Binder Design on an Acyl Carrier Protein: Worked Problems

The target is the acyl carrier protein from Cyanidiaceae, shown here as a sequence that may be one domain of it. Proteins of this family carry growing acyl chains on an arm attached to a conserved serine. Every structure and every change in binding described below comes from computation, not from an experiment.

Target sequence: MTLITVARSVARLLRLGKQNSFGFCRRDGVAGSRDWSAEAGSGGSIYLDRNQVLERVLNVVRNFEKVDASKVTPDAHFVKDLALDSLDTVELVMAFEDEFAIEIPDAAAEKILSVADAVEYVANNAHAK

The binder is a minibinder that meets the target through two helices.

Starting design: SPVARFAKVERRLMMVVRGPEEEVRRTGSAEAIRDLEISRRRFPEKMARNFRLMMEALARMAQ

The predicted pose of the binder on its target:
């Protein structure tokens, strides 16, 4: 089968996969119902430390396919400085969601064009881990 | 879930391709046509890569 045919077949499989879940209707309740921030002693910030966010973002970008690790800086622009294309930036944002266990809305994902943008978004996200 | 993640990446990749398609339809500019050609060439490669990543993640969940 050609790659185009494979891609379309995968899209059909994804629709079938969505049907098999009672839990998907309620998995969200787990996150919402367990957010009792008052319990864990209130000494620290619920947000990640910005320096740790920066280091984790840099690691994700350096480990991304095609990226020259020596060019990865806190201010590096994904397309202009790291020579990634628009499709690569989508995959990179998905990698950030995986790393920090968050969901980045499409509107915010469109604005993440550099390492600094990613750090700013993640550092201000209370759900980032 | 790996399946849900793949659905999201597919949707986002399709949105990136859709912009140049609409721009070519609206303007027909040479720049938009070139952007569309690049996106159409790379889209199936990105989809195949992400499908493999999904299958690997599912395999790890199964052991």

In the starting model, helix 1 of the binder runs alongside the target helix that holds Ser86 to Glu97. Binder Arg5, Lys8, Val9 and Arg12 gather around target Met94, while binder Leu13 and Val16 lie nearer target Leu87. Charge surrounds this greasy strip: binder Arg5 pairs with target Asp98, Lys8 with Glu97, Arg11 with Asp106, and Arg12 with both Glu97 and Asp106. Arg12 also hydrogen-bonds to the backbone of target Ile104. From helix 2, binder Arg42 pairs with target Asp85, Lys46 with Asp88 and Glu91, and Arg49 with Glu65 and Glu91, while Asn50 hydrogen-bonds to Glu91. The target's surface here is thus largely acidic, with Leu87, Val90 and Met94 as its hydrophobic core.

Each problem makes one replacement in the working design, meaning the best design so far. A variant takes over that role only if it is predicted to bind better.

1. Problem: Arg5 lies near the start of binder helix 1. Classify the effect of p.Arg5Lys on interface affinity: enhancing, neutral, or detrimental?
Solution: Detrimental, by prediction, so the working design keeps Arg5. Arginine packs against target Met94 and Asp98 and forms a salt bridge with Asp98. Lysine keeps the salt bridge and the Met94 contact but no longer packs on Asp98. Binder Met15 gains a contact with target Asp106, which does not make up the difference. Lysine's smaller charged group probably covers this acidic spot less well.

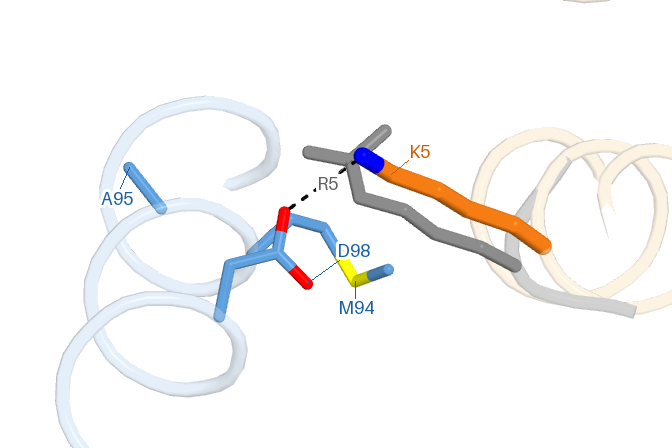
Close-up of p.Arg5Lys with target residues Met94, Ala95 and Asp98; the old side chain is gray, the new one orange and the target's residues blue. Dashes in these pictures mark polar contacts in a single prediction; the text goes by what most predictions agree on, which may be fewer bonds.

2. Problem: Arg12 sits mid-interface on helix 1. Can you tell me whether p.Arg12His improves or worsens binding to the target?
Solution: It is predicted to worsen it, and Arg12 stays. Arginine packs on target Val90 and Met94, pairs with Glu97 and Asp106, and hydrogen-bonds to the backbone of Ile104. The model cannot place the histidine variant reliably, so its contacts cannot be compared. A likely reason is charge: histidine is mostly neutral near physiological pH and makes a weak substitute between two acids.

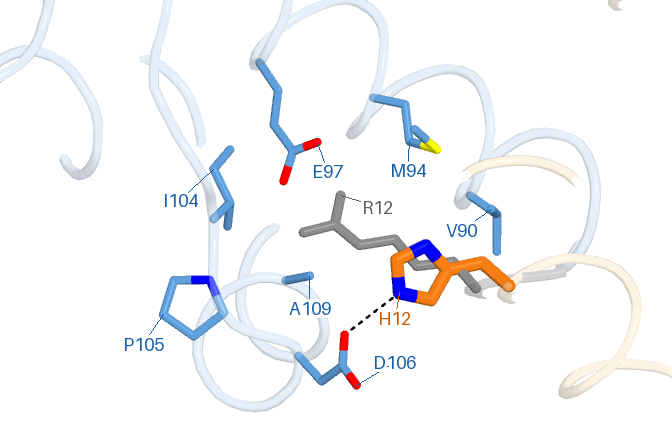
Close-up of p.Arg12His with target residues Val90, Met94, Glu97, Ile104, Pro105, Asp106 and Ala109.

3. Problem: Leu13 follows directly on helix 1. Does p.Leu13Val bring about stronger binding than that of the working design?
Solution: No, binding is predicted to weaken, and Leu13 is retained. Both side chains pack on target Leu87 and Val90, but the binder shifts in its pose. The shift even brings new contacts, a salt bridge from binder Lys8 to target Glu103 and packing of Met15 on Asp106. The shorter valine perhaps fills the space over Leu87 and Val90 less completely.

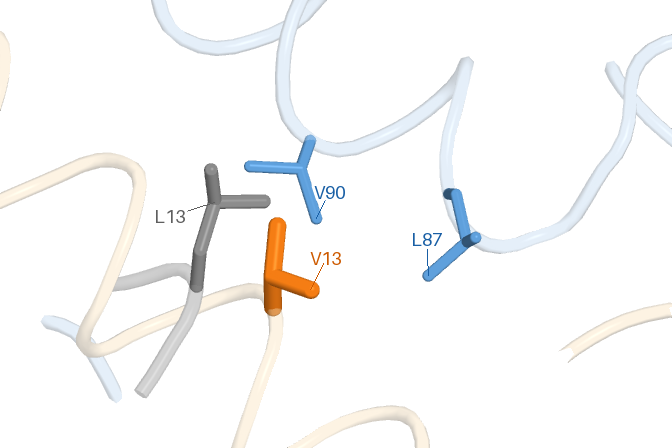
Close-up of p.Leu13Val with target residues Leu87 and Val90.

4. Problem: Phe43 is on helix 2. Say we engineer p.Phe43Ile into the binder. Gain, loss, or no real change in binding?
Solution: No real change is predicted, and the working design stands. Phenylalanine only grazes target Leu87, whereas isoleucine packs on it. Binder Met15 also reaches target Asp106, and Lys46 packs on Asp88. These additions bring no predicted benefit, perhaps because one hydrophobic group is simply exchanged for another.

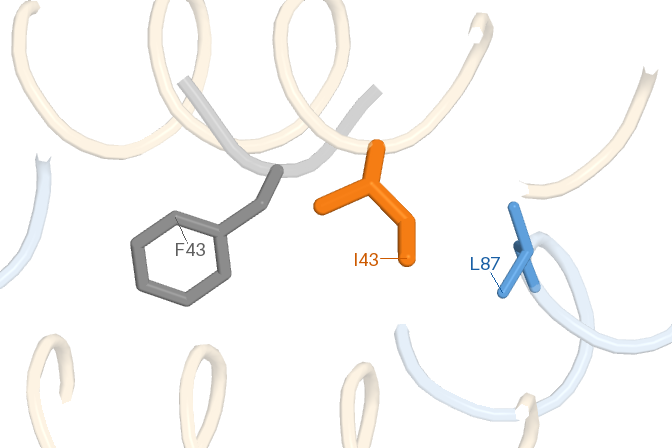
Close-up of p.Phe43Ile with target residue Leu87.

5. Problem: Ala7 is on helix 1, between the contact residues Arg5 and Lys8. Does the p.Ala7Leu variant hold on to the target more tightly?
Solution: Seemingly not; its predicted grip stays similar, and Ala7 remains. Neither alanine nor the larger leucine makes a lasting contact with the target. Extra hydrophobic bulk probably counts for little where it finds no steady partner.

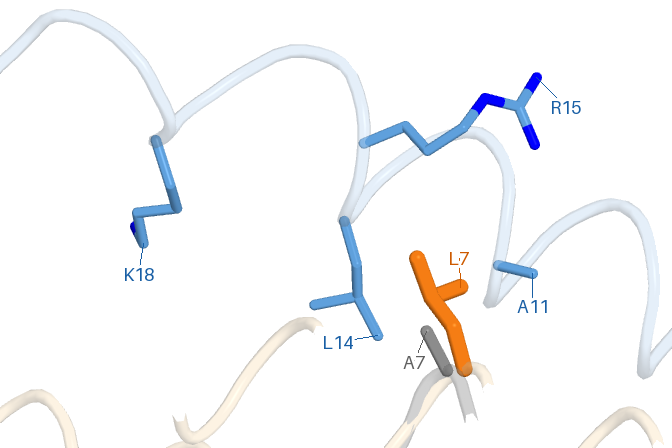
Close-up of p.Ala7Leu with target residues Ala11, Leu14, Arg15 and Lys18.

6. Problem: Val9 is on helix 1, facing the target helix. Would p.Val9Leu help or hurt the interaction with the target?
Solution: Help, according to the prediction, and Leu9 enters the working design. Valine packs on target Met94 alone; leucine packs on Met94 and also on Glu91. Elsewhere, binder Ser39 now packs on target Leu87. The longer hydrophobic side chain presumably covers more of the surface around Met94.

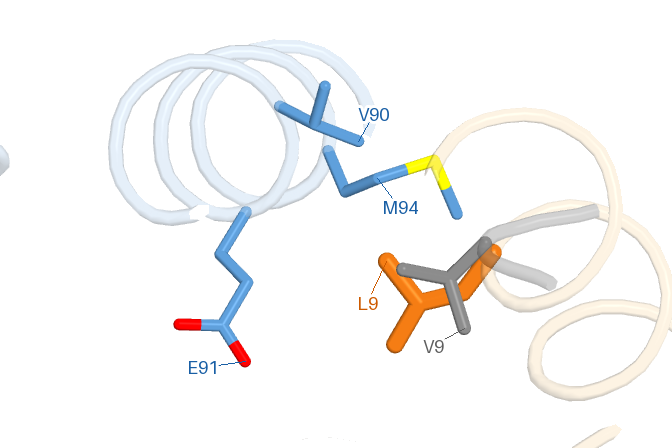
Close-up of p.Val9Leu with target residues Val90, Glu91 and Met94.

7. Problem: Lys46 is on helix 2, opposite acidic residues of the target. Classify the effect of p.Lys46Ala on interface affinity: enhancing, neutral, or detrimental?
Solution: Neutral, by prediction, so Lys46 is kept. Lysine packs on target Leu87 and Glu91 and pairs with Asp88 and Glu91, though it also sits near the like-charged Lys66. Alanine only brushes Leu87 and Glu91, and binder Arg49 loses its salt bridge with target Glu65. The pose shifts, and binder Val3, Phe6 and Leu58 now pack on target Ala11, Ala7 and Leu14 respectively. Those hydrophobic contacts may offset the lost charge pairs, but the balance is uncertain.

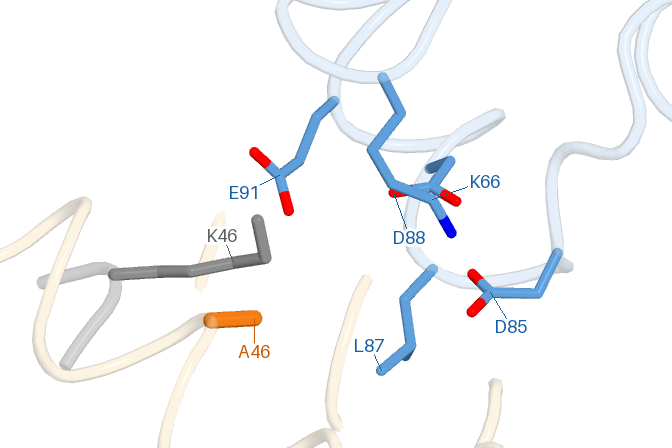
Close-up of p.Lys46Ala with target residues Lys66, Asp85, Leu87, Asp88 and Glu91.

8. Problem: Return to Leu13 on helix 1. Can you tell me whether p.Leu13Met improves or worsens binding to the target?
Solution: It is predicted to improve it, and Met13 joins Leu9 in the working design. Leucine packs on target Leu87 and Val90; methionine packs on both and on Glu91 as well. The pose shifts, and binder Leu9 gives up its own contact with Glu91. Methionine's longer, flexible side chain probably suits this stretch of the target helix, in keeping with the poorer prediction for the shorter valine.

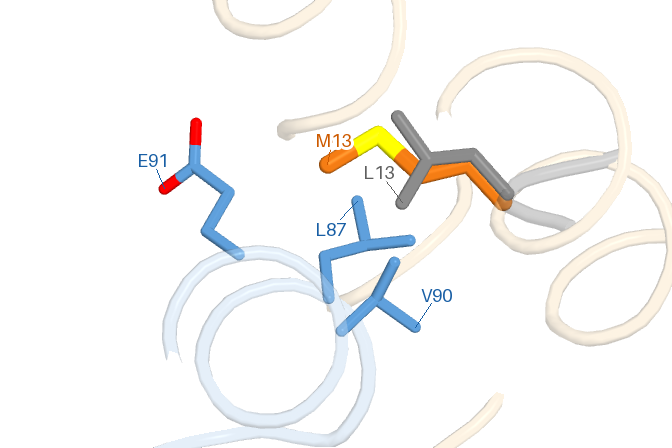
Close-up of p.Leu13Met with target residues Leu87, Val90 and Glu91, the old binder laid onto the new pose.

9. Problem: Met15 is on helix 1 and has no steady contact with the target in the working design. Does p.Met15Arg bring about stronger binding than that of the working design?
Solution: No; predicted binding matches the working design, which keeps Met15. Arginine forms salt bridges with target Asp106 and Glu110 as the pose shifts. On the contacts alone one might expect a gain. Perhaps the cost of drawing charged groups out of water cancels much of the benefit.

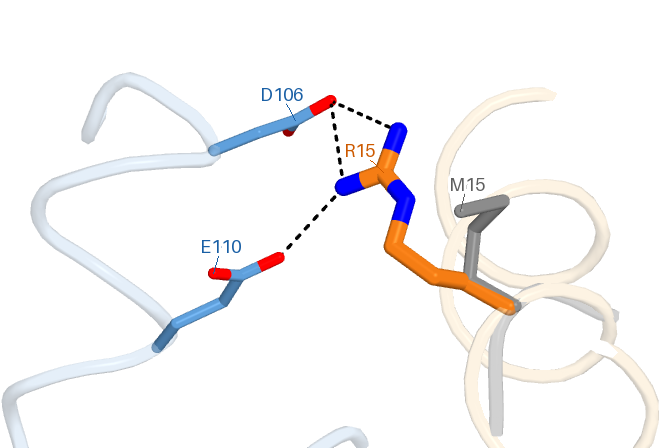
Close-up of p.Met15Arg with target residues Asp106 and Glu110, the old binder laid onto the new pose.

10. Problem: Arg18 is towards the end of helix 1, with no steady target contact. Say we engineer p.Arg18Phe into the binder. Gain, loss, or no real change in binding?
Solution: No real change is predicted, and Arg18 stays. Phenylalanine packs on target Ile4, far from Leu87 and Met94 in the sequence, and the pose shifts. One added hydrophobic contact, apparently, is not enough to alter the prediction.

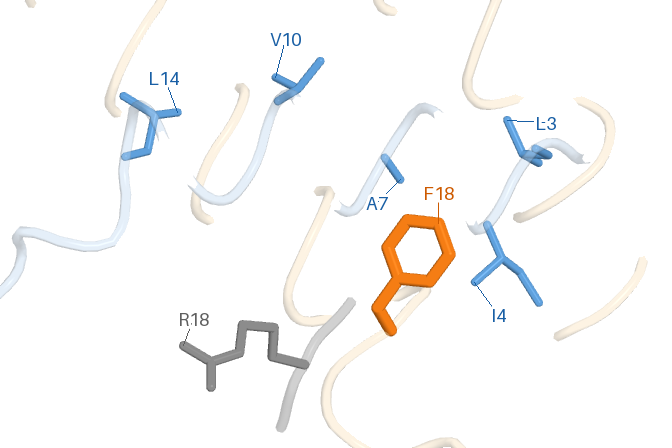
Close-up of p.Arg18Phe with target residues Leu3, Ile4, Ala7, Val10 and Leu14.

11. Problem: Return to Arg12, mid-interface on helix 1. Does the p.Arg12Tyr variant hold on to the target more tightly?
Solution: Seemingly not; its predicted grip loosens greatly, and Arg12 is retained. Tyrosine still packs on target Val90, touches Asp106 and hydrogen-bonds to the backbone of Ile104. It loses the packing on Met94 and both salt bridges, to Glu97 and Asp106. The pose shifts too, and binder Arg42 no longer packs on target Asp85. The missing positive charge is the likeliest reason, since an aromatic ring cannot pair with those acids.

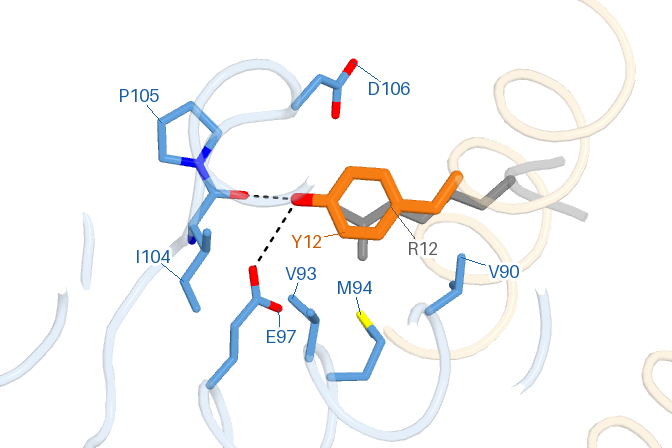
Close-up of p.Arg12Tyr with target residues Val90, Val93, Met94, Glu97, Ile104, Pro105 and Asp106.

12. Problem: Return to Phe43 on helix 2. Would p.Phe43Tyr help or hurt the interaction with the target?
Solution: Neither, really, according to the prediction; Phe43 stays. In the current working design phenylalanine packs on target Leu87, and tyrosine does the same. The added hydroxyl finds no new partner, which fits the unchanged prediction.

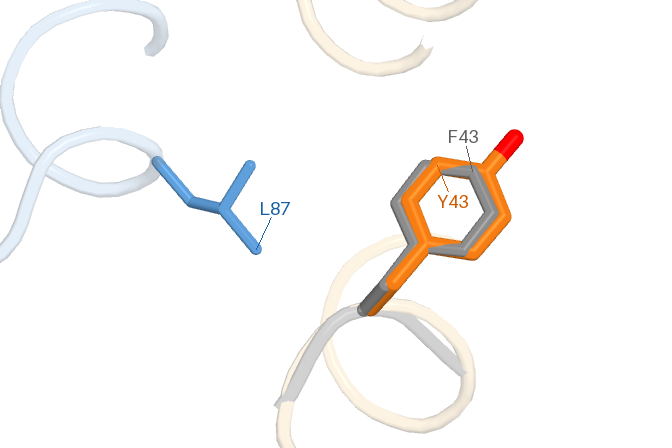
Close-up of p.Phe43Tyr with target residue Leu87, the old binder laid onto the new pose.

13. Problem: Return to Lys46 on helix 2. Classify the effect of p.Lys46Tyr on interface affinity: enhancing, neutral, or detrimental?
Solution: Neutral, by prediction, and Lys46 remains. Lysine's salt bridges with target Asp88 and Glu91 disappear. Tyrosine instead hydrogen-bonds to Lys66, Asp85 and Asp88 and packs on Leu87, Asp88 and Glu91. The pose shifts, and binder Arg42 loses its packing on Asp85 and its salt bridge with Asp88. The new polar contacts may roughly balance the lost charge pairs.

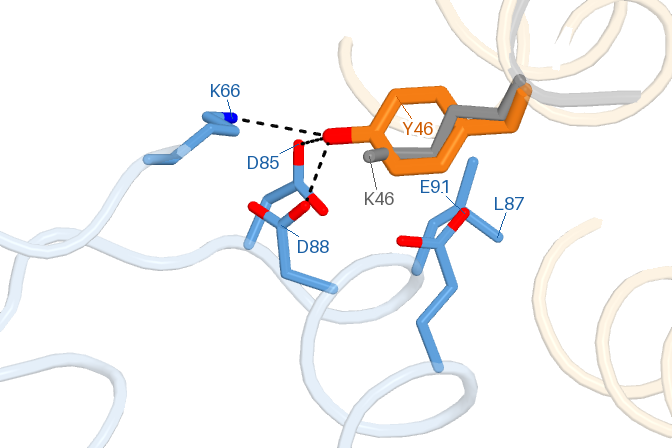
Close-up of p.Lys46Tyr with target residues Lys66, Asp85, Leu87, Asp88 and Glu91, the old binder laid onto the new pose.

14. Problem: Arg42 is on helix 2, close to the target loop holding Asp85. Can you tell me whether p.Arg42Glu improves or worsens binding to the target?
Solution: It is predicted to worsen it, so Arg42 is kept. Arginine packs on Asp85 and pairs with Asp85 and Asp88, despite having target Lys66 nearby. Glutamate merely skims Asp85 and Leu87. Binder Lys46 and Asn50 also lose their contacts with target Glu91. Reversing the charge probably sets acid against acid.

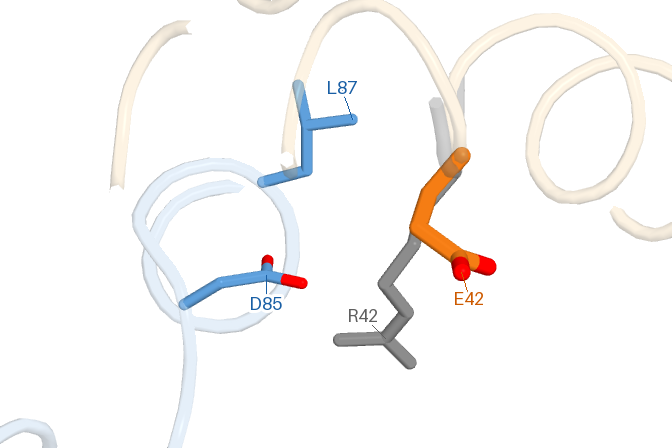
Close-up of p.Arg42Glu with target residues Asp85 and Leu87, the old binder laid onto the new pose.

15. Problem: Ser39 is on helix 2, one turn before Arg42. Does p.Ser39Gln bring about stronger binding than that of the working design?
Solution: No, binding is predicted to weaken, and Ser39 stays. Serine packs on target Leu87, while glutamine has only slight contact with Ser86 and Leu87. Binder Leu9 regains Glu91, but Arg42 loses its packing on Asp85. The larger polar side chain may fit poorly beside Leu87.

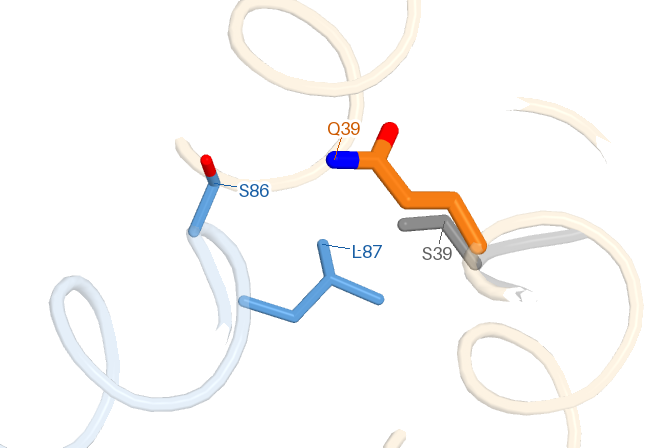
Close-up of p.Ser39Gln with target residues Ser86 and Leu87, the old binder laid onto the new pose.

16. Problem: Return to position 9 on helix 1, now leucine. Say we engineer p.Leu9Ala into the binder. Gain, loss, or no real change in binding?
Solution: Loss, by prediction, and Leu9 is retained. Both residues pack on target Met94, but the pose shifts and binder Arg12 loses its own packing on Met94. Alanine's small side chain probably leaves the hydrophobic patch less well covered.

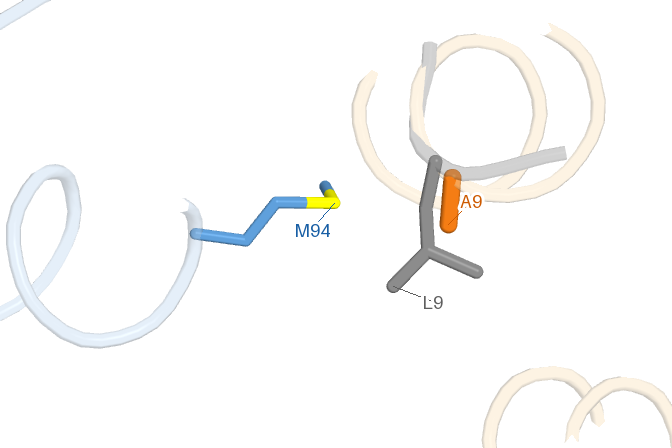
Close-up of p.Leu9Ala with target residue Met94, the old binder laid onto the new pose.

17. Problem: Pro20 is near the end of helix 1, with no steady target contact. Does the p.Pro20Lys variant hold on to the target more tightly?
Solution: Seemingly yes, by prediction, and Lys20 enters the working design. Lysine hydrogen-bonds to target Ser86, which proline's side chain cannot do. The pose shifts, and binder Leu9 now packs on Val90 and Glu91. In exchange, packing is lost between binder Ser39 and Leu87, Arg42 and Asp85, and Lys46 and Glu91. The new polar contact may be part of the reason, alongside the better-buried Leu9.

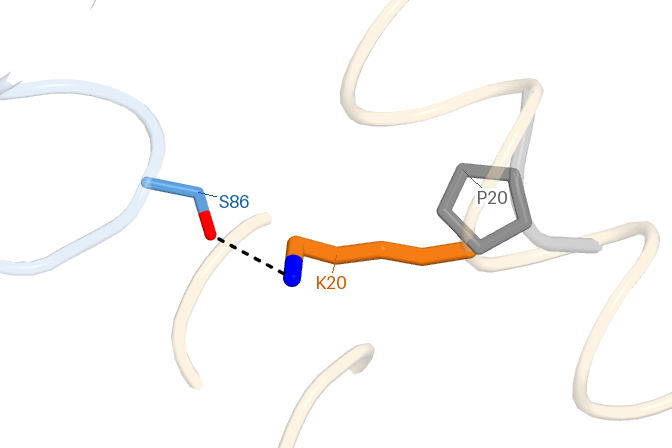
Close-up of p.Pro20Lys with target residue Ser86, the old binder laid onto the new pose.

The best design overall is the last working design, which carries p.Val9Leu, p.Leu13Met and p.Pro20Lys. It is predicted to bind far better than the starting design.

Final design: SPVARFAKLERRMMMVVRGKEEEVRRTGSAEAIRDLEISRRRFPEKMARNFRLMMEALARMAQ

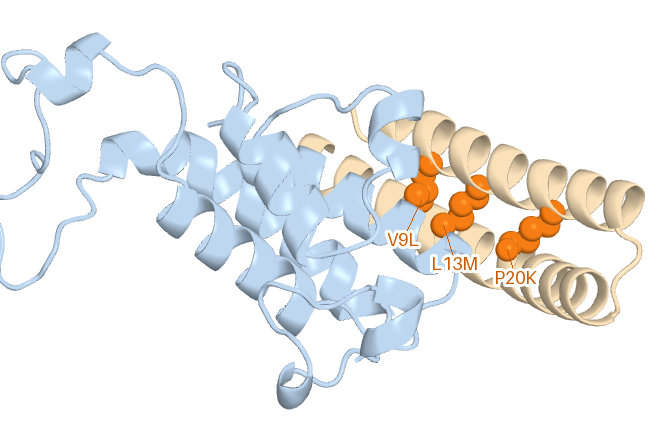
The whole final complex, with the target pale blue, the binder pale orange and the side chains that differ from the start shown as orange spheres.

What does this target want from a binder? The predictions favor a hydrophobic strip on helix 1 flanked by positive charge. Position 9 should be a long hydrophobic residue over target Met94: leucine is favored over both valine and alanine. Position 13, over Leu87 and Val90, favors methionine, then leucine, then valine. Position 12 calls for arginine, which pairs with Glu97 and Asp106; histidine and tyrosine both fare worse. Position 5 favors arginine over lysine beside Asp98, and position 42 needs a positive charge rather than a negative one near Asp85. Lysine is favored over proline at position 20, though the accompanying shift in pose leaves the cause open.

Some positions are forgiving. Position 46 accepts lysine, alanine or tyrosine, and position 43 accepts phenylalanine, isoleucine or tyrosine, with little predicted change. The single replacements tried at positions 7, 15 and 18 are also neutral, so a new contact does not guarantee a gain. Binder Lys8, Arg11, Val16, Arg49 and Asn50 make contacts in the final model, but their importance is untested here.

The predictions advise against trimming the hydrophobic residues at positions 9 and 13, removing the arginine at 12, placing an acid at 42, or exchanging the small serine at 39 for glutamine.